# A nanobody interface with DNA polymerase V

## The starting interface

The starting design is a 120-residue nanobody that meets its target, DNA polymerase V (possibly a single domain of it), with all three CDR loops and part of its framework. All structures and binding effects here are computed, not measured.

Target sequence: MPRTADIKTAFIAAIQLNPKGYQYLRTESFIEKLREYNWHFTRSDANAWIKRYQQDFVDKTTDHSDNRYWILRNMGRVQ

Starting design: QVQLVESGGGLVQAGGSLRLSCAASGSTFELIFMGWYRQAPGKQRELVAAIIQRGKIVYGDFVKGRFTISRGNAKNTVYLQMNSLSVEDTAVYYCAALTIGSNFFAKQYWGQGTQVTVSS

Computed backbone of the complex, before any changes:
Amino acid sequence: MPRTADIKTAFIAAIQLNPKGYQYLRTESFIEKLREYNWHFTRSDANAWIKRYQQDFVDKTTDHSDNRYWILRNMGRVQ
Amino acid sequence: QVQLVESGGGLVQAGGSLRLSCAASGSTFELIFMGWYRQAPGKQRELVAAIIQRGKIVYGDFVKGRFTISRGNAKNTVYLQMNSLSVEDTAVYYCAALTIGSNFFAKQYWGQGTQVTVSS
Repeated sequence: MPRTADIKTAFIAAIQLNPKGYQYLRTESFIEKLREYNWHFTRSDANAWIKRYQQDFVDKTTDHSDNRYWILRNMGRVQ
Repeated sequence: QVQLVESGGGLVQAGGSLRLSCAASGSTFELIFMGWYRQAPGKQRELVAAIIQRGKIVYGDFVKGRFTISRGNAKNTVYLQMNSLSVEDTAVYYCAALTIGSNFFAKQYWGQGTQVTVSS
């Protein structure tokens, strides 16, 4: 039986850092990491979880995909 | 609650070296990111180096092998060894951290910054 704490662990594992300094993730990367812990989220489930718990990650998706592009805001710099 | 304190900044001649330290205190067991950003006057803040989950290290493009990030034995301290410094490295260097706690909320922490000035 998968543990609720593993959802957080999967989210942490999905965060990437680019050389420009943006901490980010794609929704599908979170889902991939969740699968490693036997959690099976839809894109809707994953996006809802991020919206609920990760208020400092802002949706900067530029296409119409539910595979959202989430970027950690820089301390008041993302409006 | 996490507090970050930088040290090691100062004035150095071009070609010289400095070692910056950042110590985290408080509720540090949930740290998932520690690293260094810098900001020069009139420029945007930019990544210098960071250690993220699983010990993965990322450097900013301008580093080009000149800087090395490392972590202390207790994992609450990160170091930035800066070699072959040039005037373009003059900036305020900020320590930054990210935690995600048992309540699942992410929190960012920033130090006060330490000035590095490279003279020609």

Numbering is sequential along each chain and follows no antibody scheme.

In the binder's CDR3, I100 lies against target helix residues K8, F11 and I12, and F104 sits among target T4, K8, W49 and Y53. The backbones of binder F104 and A106 hydrogen-bond to target Q54. Binder I32 in CDR1 and Q53 in CDR2 also reach target I12. A second patch centres on target strand residue L17, which is surrounded by binder F33, L47, I52 and V58.

Each step modifies the running best, initially this design, and only improvements are carried forward.

## CDR3 and the flanking hydrophobic contacts

Step 1 is L98E, which in terms of predicted binding is a large setback from the running best. Binder L98 in CDR3 rests against target strand residue L72, and with glutamate there the nanobody cannot be placed reliably. A charge is probably costly beside this nonpolar side chain.

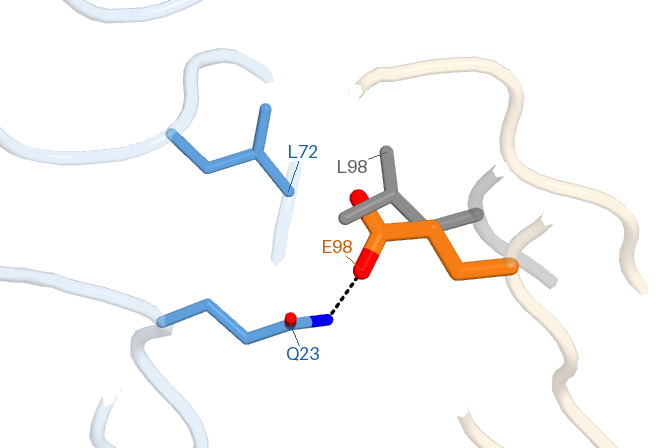
L98E with target Q23 and L72, showing the old side chain in gray, the new one in orange and target residues in blue. In every panel, a dashed line is a polar contact in that particular model; a bond that most other predictions lack is treated as absent in the text.

Step 2 evaluates I32M+I100D, and the computed call is unfavorable. Binder I32 and I100 both cover target I12, with I100 also reaching target K8 and F11. The variant yields no trustworthy arrangement. Aspartate plausibly suits this largely hydrophobic helix face poorly, despite the nearby lysine, but the two changes are not separated.

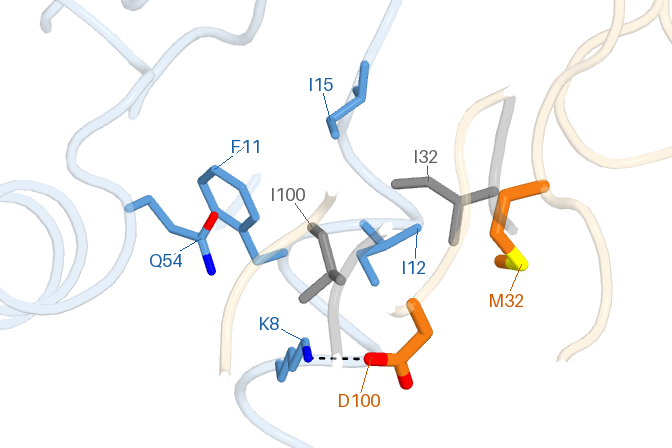
I32M+I100D with target K8, F11, I12, I15 and Q54.

Were the binder to take on F105S, in step 3, the expected result would be about the same binding, so the change is not kept. The CDR3 ring leans on target Y53, whereas serine only grazes target D56. Binder F104 also loses target T4, and binder W110 loses target M75. The ring at 105 appears to be dispensable.

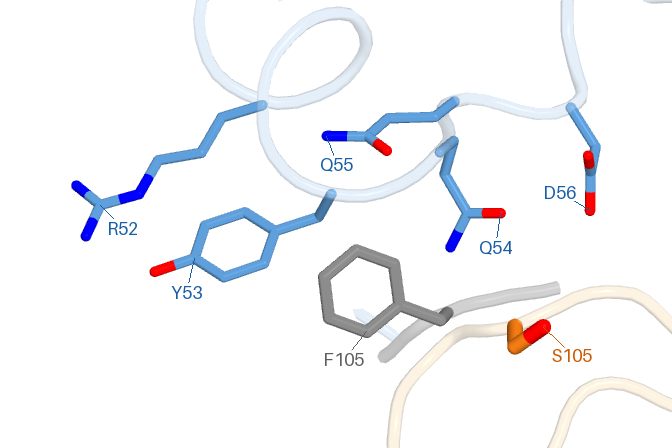
F105S with target R52, Y53, Q54, Q55 and D56.

Step 4, V58W, falls behind the running best in modelled binding. Binder V58 in CDR2 sits against target L17, and the tryptophan variant has no dependable placement. The indole may be too bulky for a patch that several binder side chains already share.

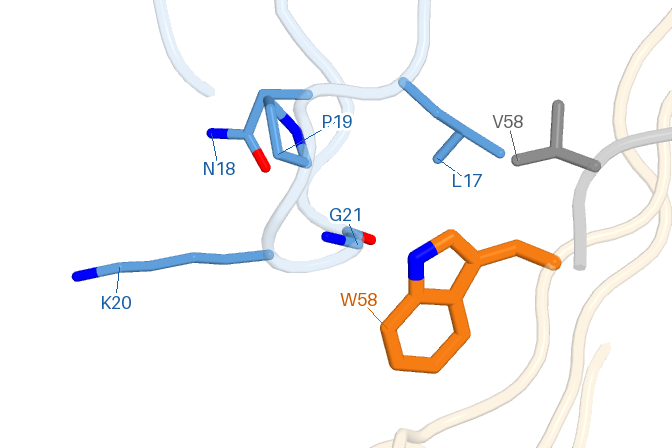
V58W with target L17, N18, P19, K20 and G21.

## Around target I12 and L17

Step 5 evaluates Q53H, and the prediction is strongly favorable, making this the running best. In CDR2, glutamine touches target I12 and hydrogen-bonds to the backbone of target I12 and I15. Histidine lies against both I12 and A13 of the target and bonds to the A13 backbone. Binder E30 gains a salt bridge to target K8 and binder I32 reaches target I15, while binder Q108 leaves target M75. A flat ring that can also hydrogen-bond seems to suit this helix, and may help the neighbouring CDR1 settle.

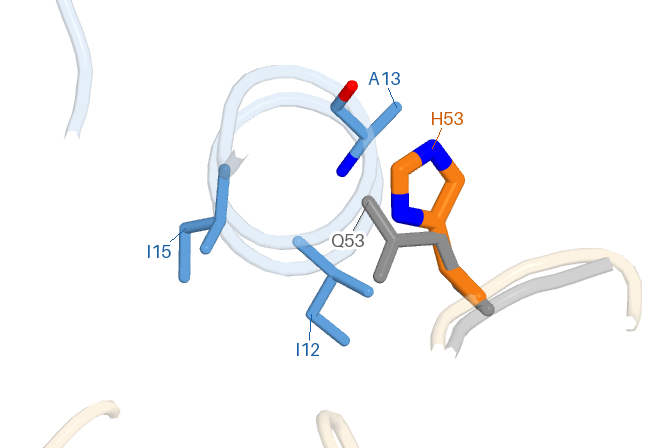
Q53H with target I12, A13 and I15.

Were the binder to adopt I100L, in step 6, the predicted result would be a large loss of binding. Leucine meets target K8 and I12, just as isoleucine does in the running best. However, the salt bridge from binder E30 disappears, along with the contact of binder I32 with target I15 and the hydrogen bond from binder H53. Moving the side chain's branch point may alter how the loops sit on the helix.

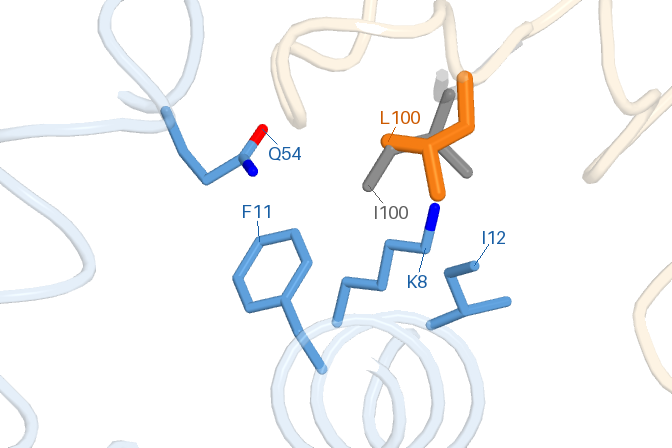
I100L with target K8, F11, I12 and Q54.

Step 7, V58D, is a long way behind the running best in computed binding. Aspartate keeps valine's contact with target L17, which probably strips water from a charged group without offering it a partner. Binder G101 gains a backbone hydrogen bond to target K8, but binder E30, I32 and H53 lose the same interactions as in step 6.

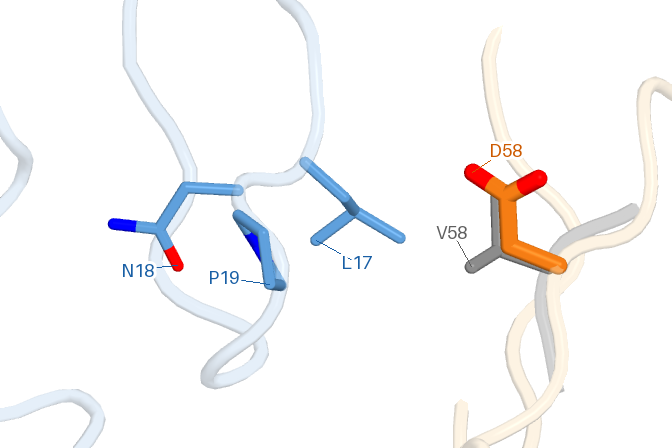
V58D with target L17, N18 and P19.

## The middle of CDR3 and CDR1

Step 8 assesses G101L+F105K, and the modelled effect is unfavorable. Binder G101 only skims target K8, while leucine there forms a backbone hydrogen bond to it. Lysine at 105 gives up the ring's contact with target Y53 and just brushes target D56. Among other shifts, the binder E30 salt bridge breaks and binder R45 approaches target R77, a like charge. The new hydrogen bond apparently does not offset this, though the step cannot assign the loss to either change.

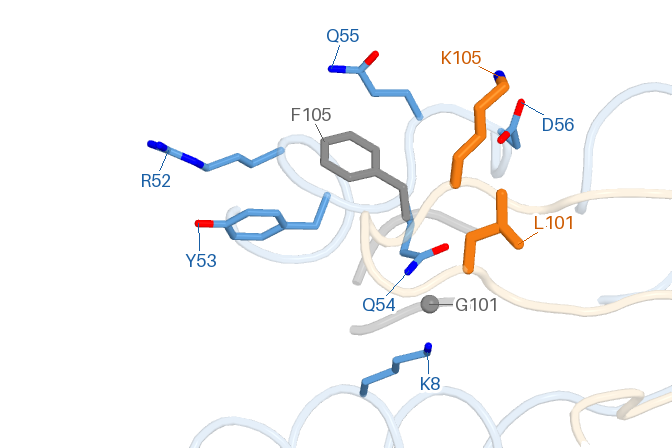
G101L+F105K with target K8, R52, Y53, Q54, Q55 and D56.

With F33T+F105K, in step 9, the expected result is a large improvement in binding, and both changes join Q53H in the running best. In CDR1, F33 lies against target L17 and Q23. Threonine leaves L17 but keeps Q23 and hydrogen-bonds to it. Lysine at 105 trades the ring's packing for glancing contact with target Y53 and Q54. Target Q23 also gains a contact from binder L98 and a hydrogen bond from binder Q108. A small polar residue at 33 may let the binder close around that glutamine, but neither change is made alone, so the credit belongs to the pair.

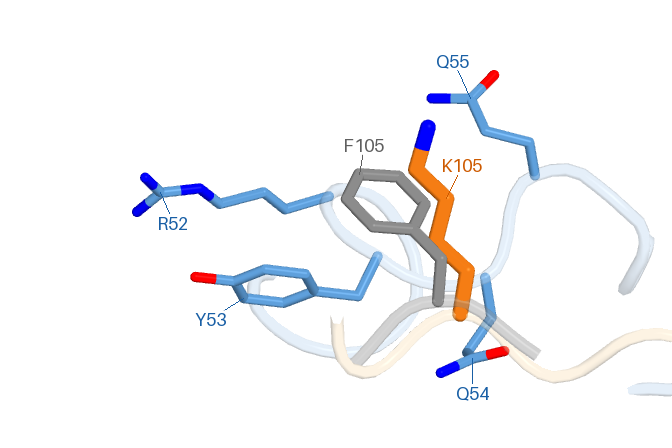
F105K with target R52, Y53, Q54 and Q55.

## The nonpolar contacts of CDR2 and CDR3

Step 10, V58T+F104Y, is a major setback from the running best in predicted binding. Binder V58 now contacts target L17 and P19, whereas threonine hardly reaches L17. Tyrosine at 104 keeps target K8, W49 and Y53, but loses target T4 and the backbone hydrogen bond to target Q54. Binder E30 and I32 lose contacts too. Each change adds a hydroxyl to a nonpolar side chain's site, and either or both could be responsible.

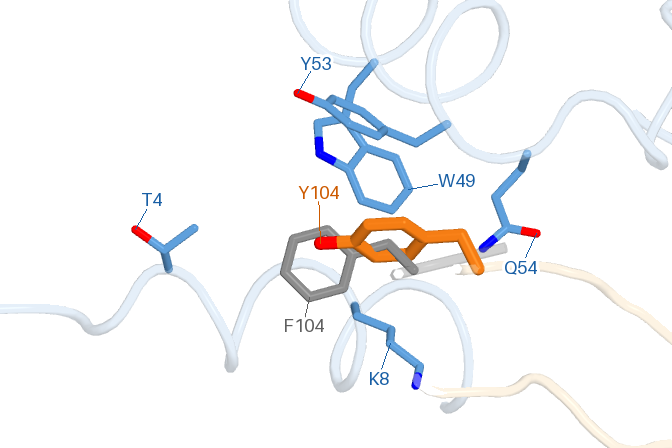
F104Y with target T4, K8, W49, Y53 and Q54.

Step 11 evaluates A106I, and the computed call is strongly unfavorable. Alanine's backbone hydrogen bond to target Q54 gives way to contact between isoleucine and target F11 and F57. Binder E30, Y37 and R45 lose their packing against target I12, M75 and R77, respectively. The larger side chain may act as a wedge, adding hydrophobic contact locally while loosening the wider interface.

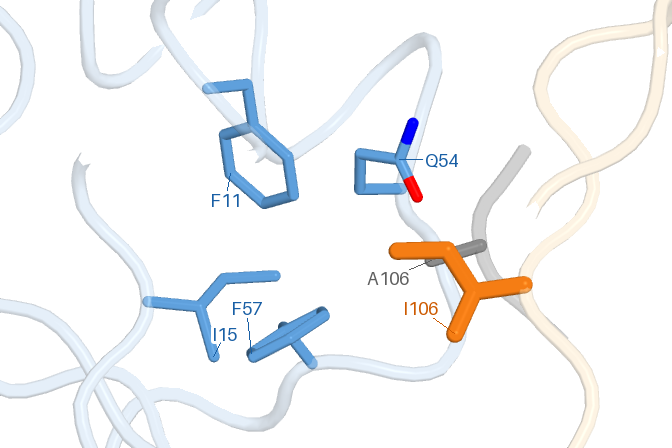
A106I with target F11, I15, Q54 and F57.

Were the binder to take on I52V+I100L, in step 12, binding would be expected to weaken. Valine at 52 in CDR2 still meets target L17, and leucine at 100 still meets target K8, F11 and I12. Binder R45 picks up target G76 and binder H53 picks up target I12, but the binder E30 salt bridge is lost. This echoes I100L alone and leaves the effect of I52V unresolved.

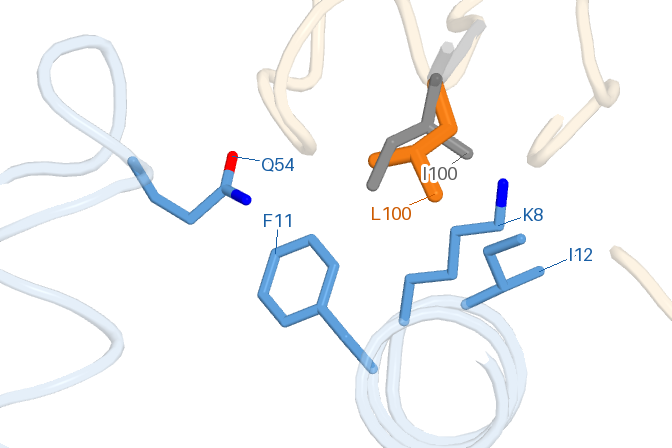
I100L with target K8, F11, I12 and Q54.

## Along CDR3

Step 13, I100L+G101L, falls far short of the running best in modelled binding. Leucine at 100 keeps target K8 and I12 but drops target F11. Leucine at 101 finds no lasting partner, where glycine skims target K8. Binder E30, R45 and F104 also lose packing. The added bulk seems to disturb the loop's fit without covering more of the target.

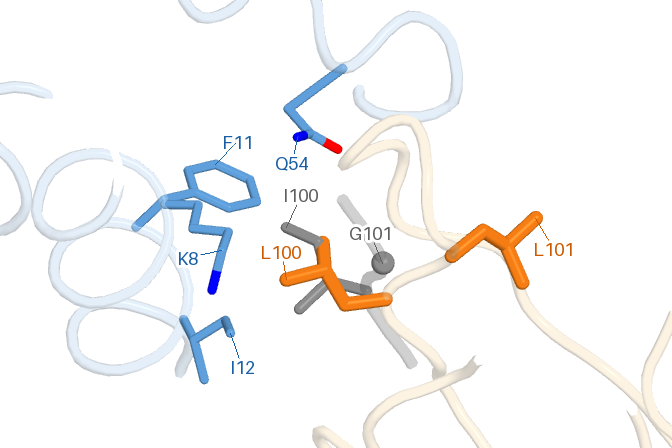
I100L+G101L with target K8, F11, I12 and Q54.

Step 14 assesses K107E, and the prediction is strongly unfavorable. Neither residue stays in touch with the target, so direct contacts do not explain the result. Binder I100, G101 and A106 gain backbone hydrogen bonds, while binder E30 loses target K8 and I12 and binder I32 loses target I15. The charge reversal may act indirectly, through the shape of CDR3.

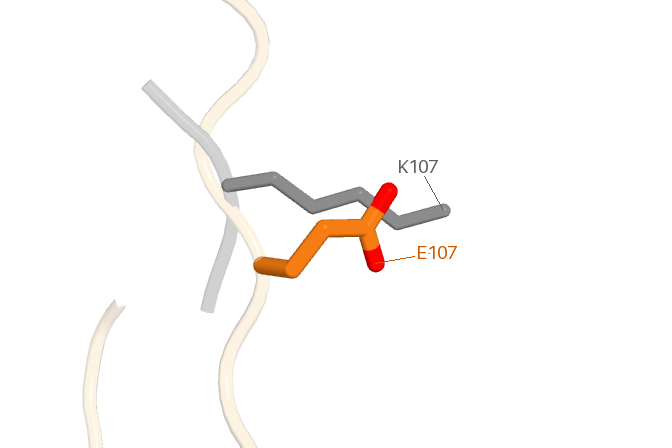
K107E, with no target residue close enough to be drawn.

With F104G, in step 15, the predicted result is a loss of binding. Glycine preserves the backbone hydrogen bond to target Q54 but gives up the ring's contacts with target T4, K8, W49 and Y53. Binder E30 comes away from the helix, and binder R45 stops resting on target R77. The ring probably anchors CDR3 in this partly aromatic site.

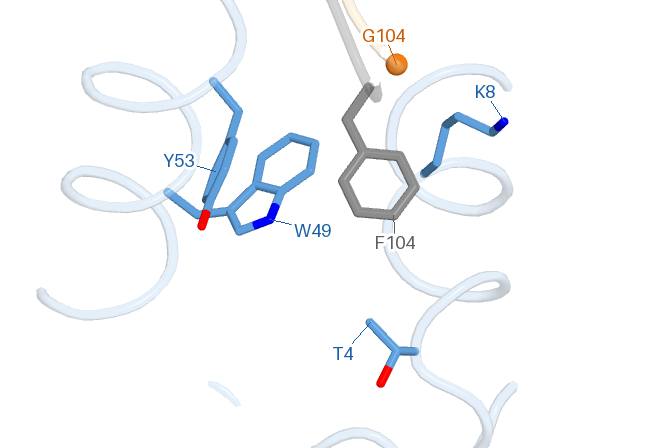
F104G with target T4, K8, W49 and Y53.

Step 16, F104G+A106I, is a large decline from the running best in computed binding. Glycine again keeps only its backbone bond to target Q54. Isoleucine touches target F11, Q54 and F57 but lacks alanine's hydrogen bond. Binder L98 gains target I15, while binder E30 and R45 suffer the same losses as in step 15. Bulk at 106 does not appear to substitute for the ring at 104.

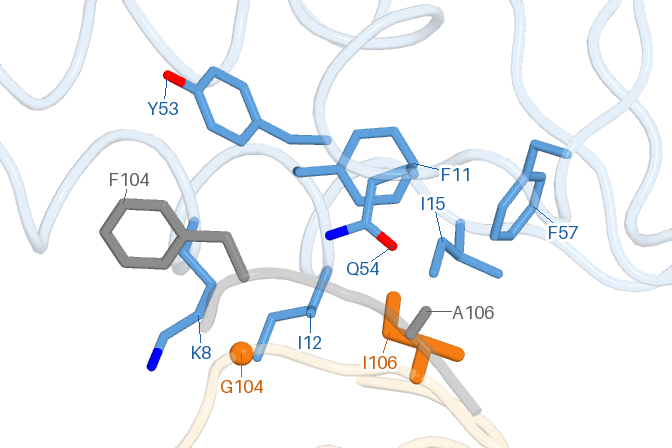
F104G+A106I with target K8, F11, I12, I15, Y53, Q54 and F57.

Step 17 evaluates G101L alone, and the modelled call is strongly unfavorable. Glycine's faint contact with target K8 becomes a backbone hydrogen bond. Binder I100 also bonds to that lysine, and binder A106 engages target D56. In exchange, binder E30 loses target K8 and I12, and binder I32 loses target I15. Glycine may permit a loop shape that lets CDR1 and CDR3 fit the helix together.

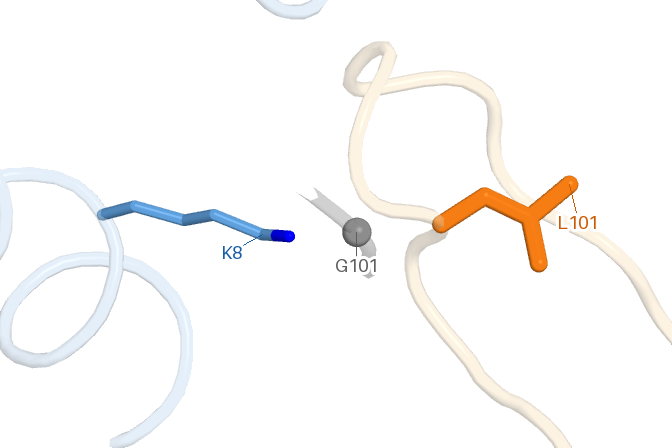
G101L with target K8.

Were the binder to adopt L98I, in step 18, the expected result would be a large loss of binding. Leucine now contacts target Q23, and isoleucine reaches both Q23 and target L72. Despite further gains at binder H53 and K105, binder T33 loses its hydrogen bond to target Q23, and binder E30 and I32 lose packing. Branching closer to the backbone may upset the arrangement around that glutamine.

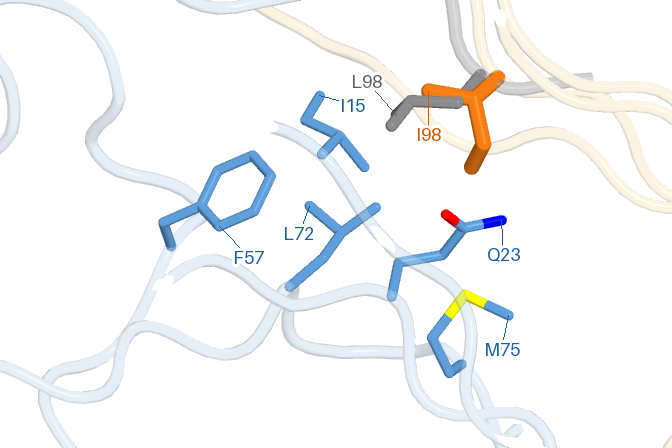
L98I with target I15, Q23, F57, L72 and M75.

## The whole interface

The overall best design is Q53H+F33T+F105K, reached in step 9. It is predicted to bind far better than the start, and its interface is modelled with confidence.

Final design: QVQLVESGGGLVQAGGSLRLSCAASGSTFELITMGWYRQAPGKQRELVAAIIHRGKIVYGDFVKGRFTISRGNAKNTVYLQMNSLSVEDTAVYYCAALTIGSNFKAKQYWGQGTQVTVSS

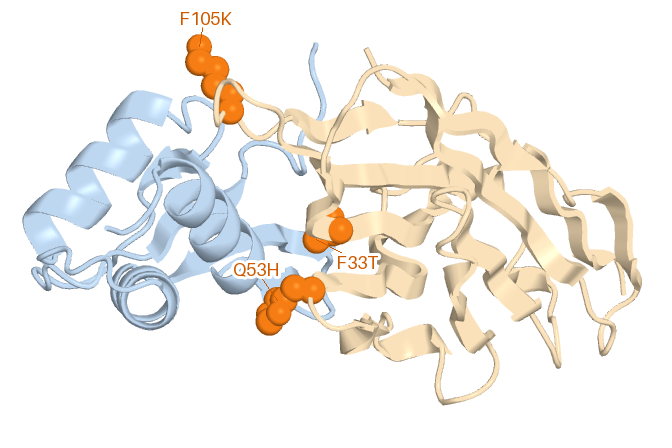
The final complex, with the target in pale blue, the binder in pale orange and the side chains of F33T, Q53H and F105K as orange spheres.

On the target helix carrying K8, F11, I12 and A13, the predictions favor isoleucine at binder 32 and 100, histidine at 53, and glutamate at 30 to pair with target K8. That salt bridge is missing from many of the poorer variants, though binder E30 itself is never changed. Beside target W49, Y53 and Q54, they favor phenylalanine at binder 104 and a small alanine at 106, both making backbone hydrogen bonds.

At target L17, the predictions favor a compact nonpolar residue such as valine at binder 58. Around target Q23, they favor leucine at binder 98 and hydrogen bonds from binder T33 and Q108, with T33 supported only in combination with K105. Binder position 105 appears tolerant of polar side chains.

The predictions argue against acidic residues at binder 58, 98 and 107, and probably 100, and against extra bulk at 58, 101 and 106. Even exchanging leucine and isoleucine at 98 or 100 is predicted to be costly, so side-chain shape appears to matter there as well as hydrophobicity.